The surface that the nanobody covered on its target, an AAA family ATPase from Pseudomonadota, was built mainly from helices, with a short strand and several loops alongside. It offered an aromatic patch amid acidic, basic and small polar side chains. All structures and binding outcomes described here came from computational prediction, and none was measured.

The target sequence, possibly a single domain of the protein, was: MVLRNPWRCGKTEMKKQMASNDNDPGPRLGKVNEYLERNFPDFFAEARFHVGDDDYFLYSRFGQYLARSIEQRRAPRSKIYRGFTVLNKMARMSRKDPAVRRMLVSGPLEHLIDAPKARALAMKRLSPVAQGYLESLCE

The starting nanobody, numbered sequentially along its chain and not by an antibody scheme, was: DVQLQASGGGSVQAGGSLRLSCVASQNIFSKSLSGWYRQVPGSQRERVALIFRRRTEYAGSVEGRFTISRDNAKNSIYLQMNNLKPEDSAVYYCRADYGGDYWGQGTQVTVSS

Structure prediction before any mutation:
């Protein structure tokens, strides 16, 4: 049995992330939410989800949508890369805002890591910060 | 279609405990973002606790007093509520994201001083 698996997921650094930090009223995603709304009207039409209701559910749903779009090859590359732009914007904010990091990691990145093609593409095309979070989720 | 049924609410004195249950009509909680929200009439629903796989999140006002858990064999999530306070009085709703946005019908929690 030859070890040629390019994904040898290690342990996750999840102990401190498992501790909730809900003292923040929720992340102020502002321009990231605007970018999502402008670029993914089909996602909002399908989702039956109020923008601004709860960004945790919004971005979990978006992660599922993006993972599905990649796995089923049903969206142009340019649209997939705009989806990664959303996640990269969150990753940039997450360096100074732990609530954004938890939302990014416990939502869309969890969905991407579970989908083989989406994981491979995300590991190649996401920003270095977001790639680092994905590597932490590998199992 | 997925159906969620919330139960376990009731009346309790401050300092007491209650355990809420949410049962799904099919096995959804193992791979879905799920949780509990609460609402006082005239206010927006507020997040109380979320569970996704092995991760949990809590509102600051309930952290240390409430515990969310999941039992995949019973298609259920739970909210153990300890050291209840009058400000915890609300209708509690379970919610799940399983290819759609699903809500339970709510269960009333009333905490009297």
């Amino acid at each position: 049995m030859v070890l040629r698996n390019p994904w040898r997921c290690g342990k996750t650094e999840m102990k401190k992330q498992m501790a909730s930090n809900d003292n923040d009223p929720g992340p102020r995603l502002g321009k990231v939410n605007e970018y999502l709304e402008r670029n993914f009207p089909d996602f909002f039409a399908e989702a039956r989800f109020h923008v601004g209701d709860d960004d945790y559910f919004l971005y979990s749903r978006f992660g599922q949508y993006l993972a599905r779009s990649i796995e089923q090859r049903r969206a142009p590359r340019s649209k997939i890369y705009r989806g990664f732009t959303v996640l990269n914007k969150m990753a940039r904010m997450s360096r100074k805002d732990p609530a954004v990091r938890r939302m990014l990691v416990s939502g869309p990145l969890e969905h991407l890591i579970d989908a083989p093609k989406a994981r491979a593409l995300a590991m190649k095309r996401l920003s270095p910060v977001a790639q680092g979070y994905l590597e932490s989720l590998c199992e | 279609d997925v159906q969620l049924q919330a139960s376990g609410g009731g009346s309790v004195q401050a300092g007491g405990s209650l355990r809420l249950s949410c049962v799904a009509s099919q096995n959804i909680f193992s791979k879905s973002l799920s949780g509990w929200y609460r609402q006082v009439p005239g206010s927006q629903r507020e997040r109380v606790a979320l569970i996704f796989r092995r991760r949990t999140e809590y509102a600051g006002s309930v952290e240390g007093r409430f515990t969310i858990s999941r039992d995949n064999a019973k298609n259920s999530i739970y909210l153990q509520m300890n050291n209840l306070k009058p400000e915890d009085s609300a209708v509690y709703y379970c919610r799940a994201d399983y290819g759609g946005d699903y809500w339970g019908q709510g269960t009333q929690v009333t905490v009297s001083s």

In the starting model, binder Leu33 and Leu50 lay against target Tyr56 and Phe57, while framework residues Tyr37 and Arg47 engaged target Asp54. CDR2 reached the target's helical stretch from Arg102 to Asp114, and CDR3 met its Asp53, Phe57, Arg61 and Gln64. Each variant was made from, and compared with, the best design so far, called the incumbent.

The first variant, p.Asp97Tyr in CDR3, was predicted to impair binding severely. Binder Asp97 had rested against target Phe57, formed a salt bridge with Arg61 and hydrogen-bonded to Gln64. Tyrosine is much larger and has no negative charge to offer the arginine, which may explain the loss. The variant could not be placed reliably on the target, so its own contacts were unknown.

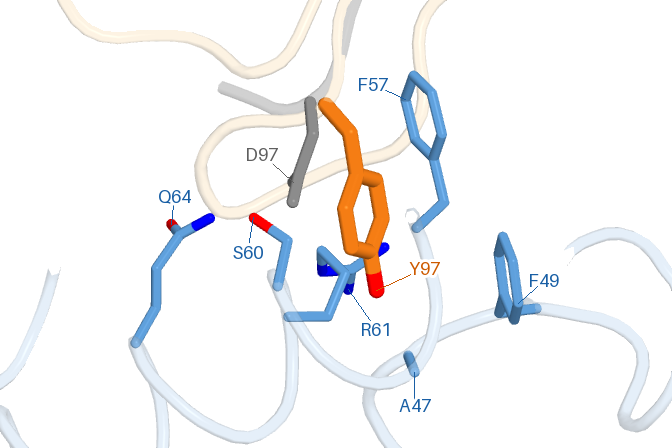
Mutation p.Asp97Tyr laid onto the earlier pose, with the old side chain gray, the new one orange, and target residues including Phe57, Arg61 and Gln64 blue. In every panel, a dashed line is a polar contact in that particular model; some don't hold up in repeat predictions, and the text doesn't count them.

With p.Arg55Lys + p.Asp101Tyr, the modelled interaction became much weaker. In CDR2, Arg55 had touched target Met14, Met18, Val105 and Ser106 and paired with Glu110, while Asp101 in CDR3 had sat near the like charge of target Asp53. Lysine keeps the positive charge but lacks arginine's reach and broad tip. No dependable pose emerged, and the effects of the two mutations could not be separated.

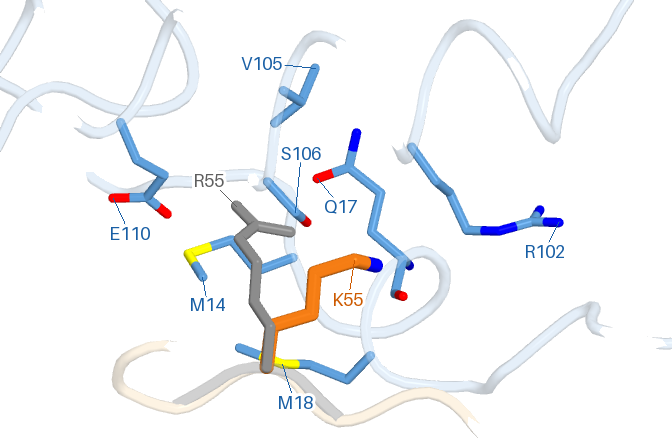
Mutation p.Arg55Lys overlaid on the earlier pose, near target Met14, Met18, Val105 and Glu110.

The p.Asp97Trp variant was expected to be a far weaker binder. Its placement was uncertain, but like tyrosine, tryptophan put a bulky, neutral ring where a carboxylate had paired with target Arg61. Both results suggested that having target Phe57 nearby was not enough to make this a site for an aromatic side chain.

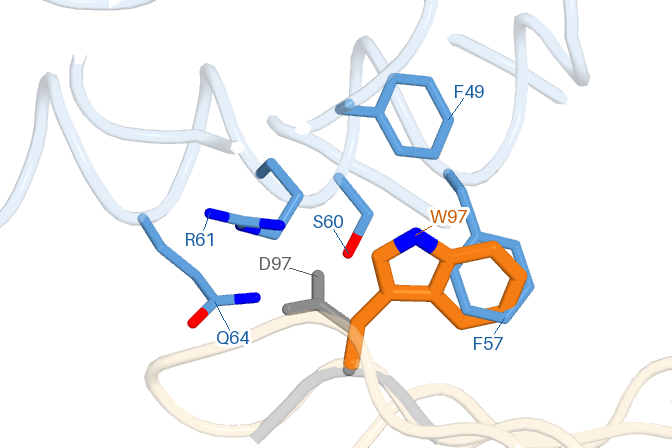
Mutation p.Asp97Trp overlaid on the earlier pose, beside target Phe57, Arg61 and Gln64.

Changing adjacent CDR2 residues through p.Arg54Gly + p.Arg55Gln was expected to reduce affinity. Both arginines had leaned on target Met14, and binder Arg55 had also supplied a salt bridge to target Glu110. The mutations took positive charge from a loop facing acidic residues, and glycine may have loosened its backbone, although no trustworthy pose was available to confirm either idea.

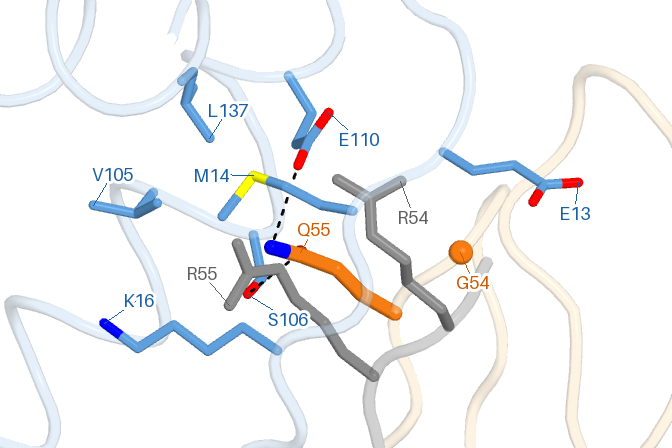
Mutations p.Arg54Gly + p.Arg55Gln with target Met14, Val105, Ser106 and Glu110.

For p.Asp101Ile in CDR3, the prediction was a large loss of affinity. Binder Asp101 had lain close to target Asp53, so removing its charge might have been expected to relieve repulsion. Instead the nanobody no longer had a well-defined position on the target, and the starting contacts did not explain why.

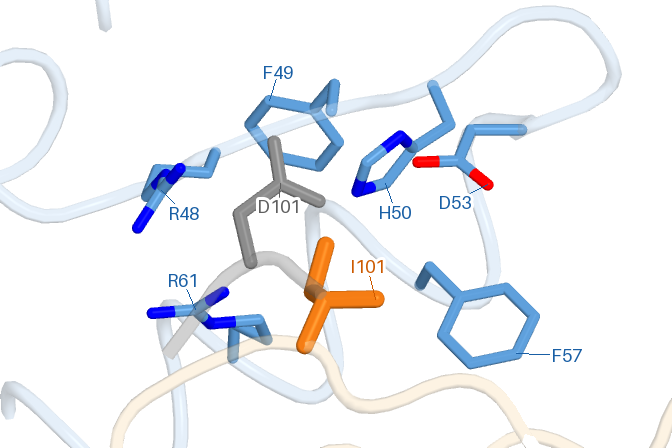
Mutation p.Asp101Ile with target His50, Asp53, Phe57 and Arg61.

In CDR1, p.Leu33Phe made the modelled interaction much weaker. Binder Leu33 had nestled against target Tyr56, Phe57 and Ser60. Phenylalanine is also hydrophobic but is larger and more rigid, so it may not have fitted the space that leucine filled. With no reliable model of the new complex, crowding remained an inference.

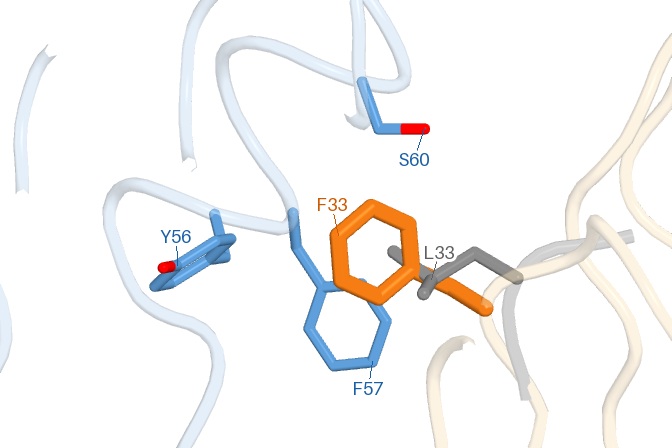
Mutation p.Leu33Phe beside target Tyr56, Phe57 and Ser60.

The CDR3 mutation p.Arg95Gly was predicted to impair binding greatly. Binder Arg95 had formed a salt bridge with target Asp53 and lain against Phe57. The variant's pose was unresolved, but glycine has no side chain with which to do either job, a plausible reason for the loss.

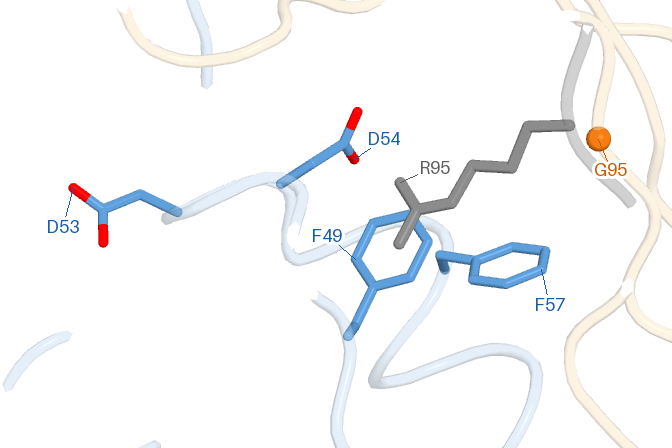
Mutation p.Arg95Gly with target Phe49, Asp53, Asp54 and Phe57.

A weaker binder was expected from p.Arg55Gln + p.Glu57Asp. In CDR2, Glu57 had touched target Tyr56 and paired with Arg102, much as binder Arg55 had paired with target Glu110. Neutralizing one side chain and shortening the other could have disturbed either pairing, and the complex was too uncertain to show which.

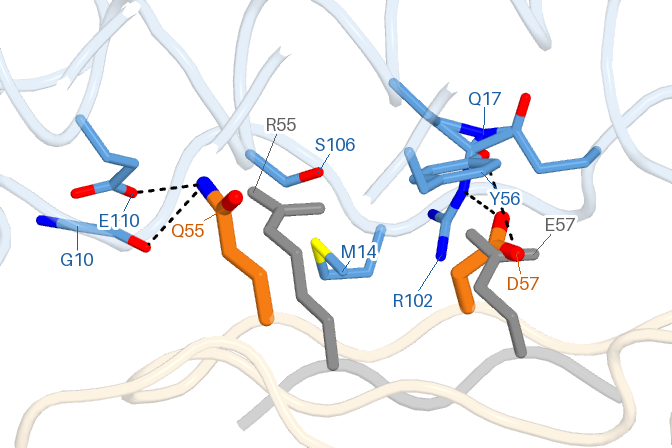
Mutations p.Arg55Gln + p.Glu57Asp with target Met14, Tyr56, Arg102 and Glu110.

On its own, p.Glu57Asp was expected to reduce affinity. Aspartate retains the charge of glutamate but is one methylene shorter, so it may have reached target Tyr56 and Arg102 less well. The new contacts could not be established, but a negative charge alone was apparently not sufficient at this position.

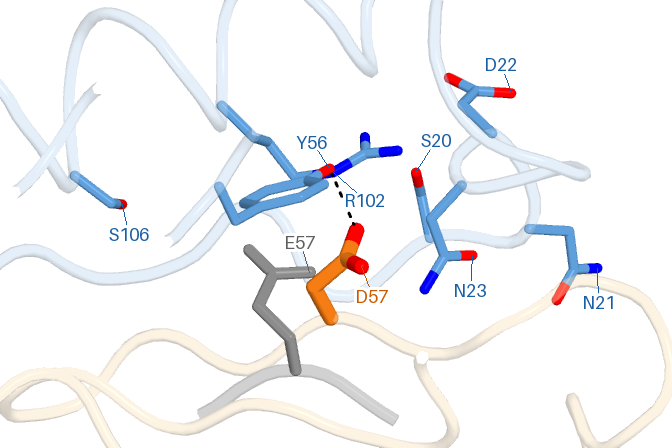
Mutation p.Glu57Asp with target Ser20, Tyr56, Arg102 and Ser106.

Introducing p.Asp101Ser weakened the modelled interaction sharply. Again the like charge near target Asp53 was gone, and again no credible pose was found. Small, polar serine thus fared badly just as hydrophobic isoleucine had. The aspartate may have supported the shape of CDR3, though its contacts with the target gave no explanation.

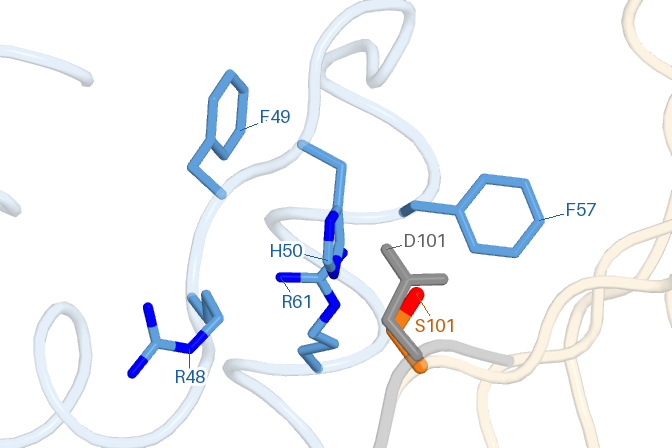
Mutation p.Asp101Ser with target Arg48, His50, Phe57 and Arg61.

The combination p.Ala59Glu + p.Arg95Lys was expected to give a much weaker binder. Ala59 in CDR2 had only grazed target Asp22, whereas binder Arg95 had engaged target Asp53 and Phe57. Glutamate might have been repelled by Asp22, or lysine might have been a poor substitute for arginine's flat guanidinium group. Neither mutation was tested alone, and the binding geometry was undetermined.

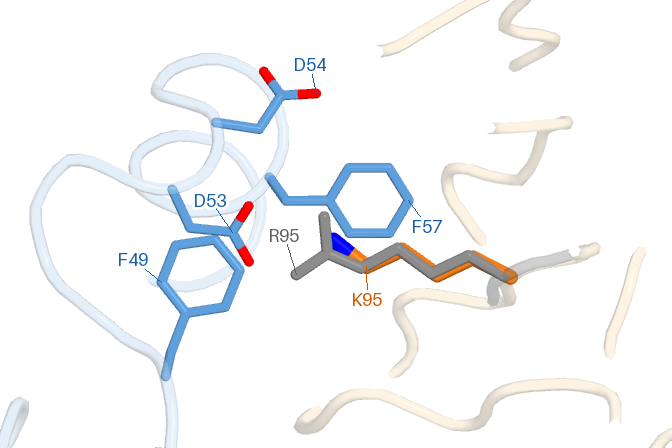
Mutation p.Arg95Lys overlaid on the earlier pose, near target Asp53, Asp54 and Phe57.

Taken singly, p.Arg55Gln was predicted to impair binding. Glutamine could not reproduce the salt bridge to target Glu110 and had less length to lay along Met14, Met18 and Val105. Either could have mattered, as the variant had no settled pose. The starting design was still the incumbent.

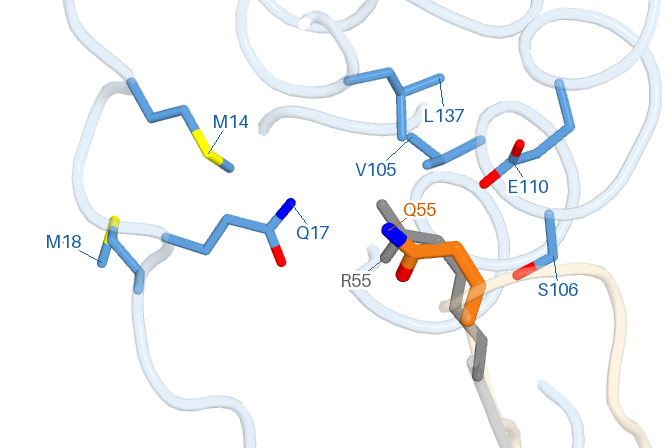
Mutation p.Arg55Gln with target Met14, Met18, Val105 and Glu110.

With p.Phe52Ser in CDR2, the modelled interaction became much stronger, and this variant became the incumbent. Binder Phe52 had pressed against target Ser106, Glu110 and His111. Serine kept the contact with Ser106 and added a hydrogen bond to Glu110. The nanobody also shifted, so that its CDR1 residue Ser32 gained hydrogen bonds to target Ser60, Gln64 and His111, while binder Arg53 and Arg55 lost their salt bridges to Glu110.

One reading was that the bulky ring had held the binder away from a polar patch better suited to a small hydroxyl group. Shrinking a side chain could therefore be worthwhile even at the cost of salt bridges, with some of the new contacts appearing in a different loop.

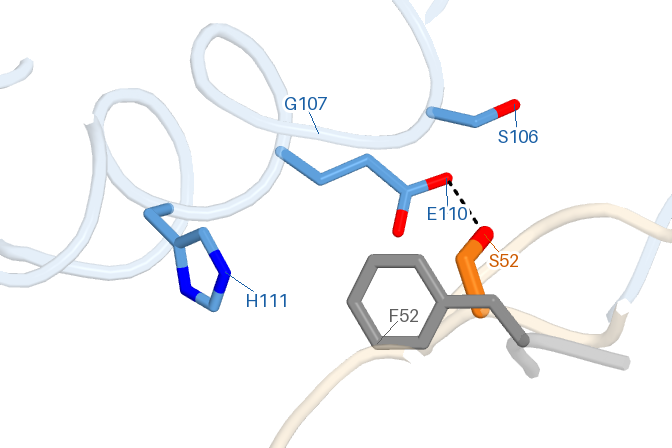
Mutation p.Phe52Ser with target Ser106, Gly107, Glu110 and His111.

On the Ser52 background, p.Glu57Tyr was expected to enhance affinity, and it was carried forward. Binder Glu57 had still formed its salt bridge with target Arg102. Tyrosine gave up that pairing but stayed against Arg102 and also reached Ser106. Aromatic rings often sit well against arginine, and the broader contact may have outweighed the lost charge. Together with the earlier aspartate result, this suggested that reach and surface counted for more than acidity here.

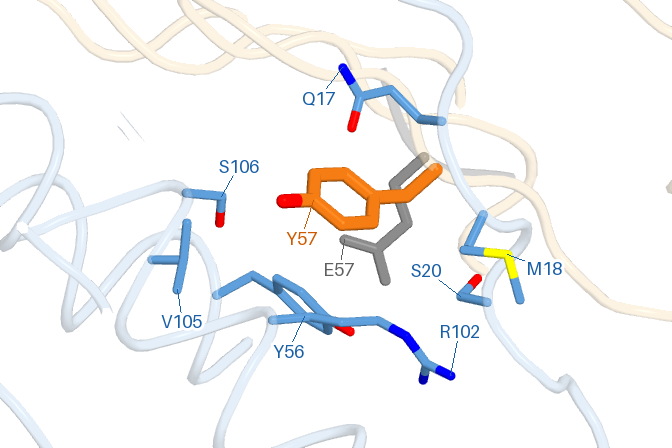
Mutation p.Glu57Tyr with target Tyr56, Arg102, Val105 and Ser106.

Adding p.Arg53Lys + p.Thr56Ser in CDR2 was predicted to improve binding, and both joined Ser52 and Tyr57 in the incumbent. Like the arginine before it, binder Lys53 made a backbone hydrogen bond to target Glu110 and a salt bridge with Asp114, but it now lay against Glu110 instead of Asp114. Binder Ser56 brushed target Met14 and Gln17, as threonine had, and also Met18. Elsewhere, binder Tyr58 lost its contact with target Ala19. These modest changes did not clearly account for the gain, and neither mutation could be credited alone.

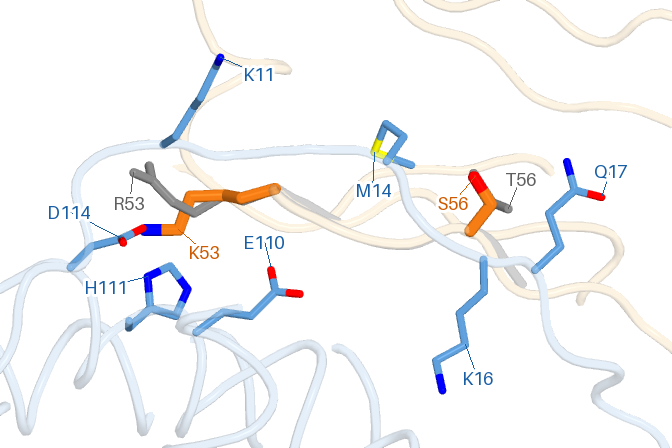
Mutations p.Arg53Lys + p.Thr56Ser with target Met14, Gln17, Glu110 and Asp114.

The p.Leu33Pro + p.Tyr57Asp variant was expected to be a far weaker binder and was not kept. Binder Pro33 still touched target Phe57 and Ser60 but no longer Tyr56. Binder Asp57 traded tyrosine's packing against target Arg102 and Ser106 for a salt bridge with Arg102 and a hydrogen bond to Tyr56. Although binder Lys53 gained a hydrogen bond to target His111, binder Ser32 lost its bonds to Ser60 and His111, and binder Arg54 parted from target Leu137. Proline may have distorted CDR1, and losing the ring at position 57 may also have been costly, but their shares could not be told apart.

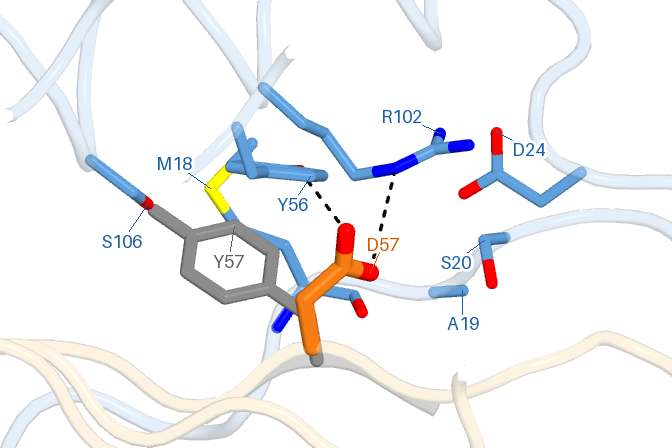
Mutation p.Tyr57Asp with target Tyr56, Arg102 and Ser106.

The best design overall carried p.Phe52Ser + p.Arg53Lys + p.Thr56Ser + p.Glu57Tyr and was expected to be a much stronger binder than the starting nanobody. Its interface was predicted with confidence, and its sequence was: DVQLQASGGGSVQAGGSLRLSCVASQNIFSKSLSGWYRQVPGSQRERVALISKRRSYYAGSVEGRFTISRDNAKNSIYLQMNNLKPEDSAVYYCRADYGGDYWGQGTQVTVSS

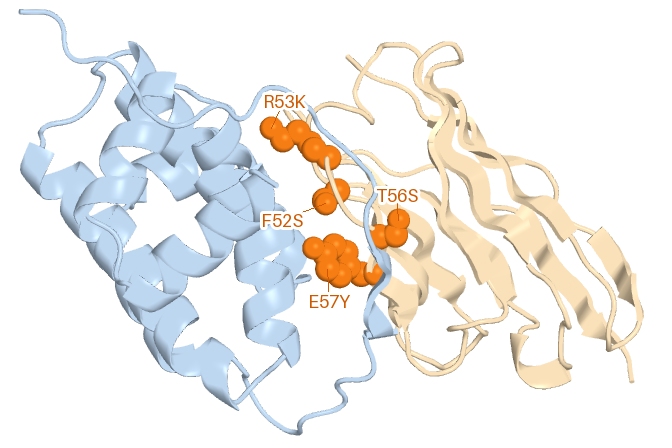
The whole final complex, with the target pale blue, the binder pale orange and the side chains that differ from the start shown as orange spheres.

Against this target, the predictions favored a binder that covered target Tyr56 and Phe57 with leucines at positions 33 and 50 and surrounded them with polar partners. Binder Tyr37 and Arg47 met target Asp54, binder Arg95 paired with target Asp53, and binder Asp97 lay against target Phe57 and Arg61 while hydrogen-bonding to Ser60 and Gln64. In CDR2 they favored a small hydroxyl side chain at 52, in a pose that let binder Ser32 bond to target Ser60, Gln64 and His111. The preferred design also had positive residues at 53 and 54 facing target Glu110 and Asp114, and an aromatic ring at 57 against target Arg102 and Ser106.

The predictions argued against aromatic bulk at binder positions 33, 52 and 97, a short acid at 57 and, less certainly, proline at 33. At least in the starting design, they also disfavored replacing binder Arg55, Arg95 or Asp101, even though Asp101 sat beside a like charge on the target.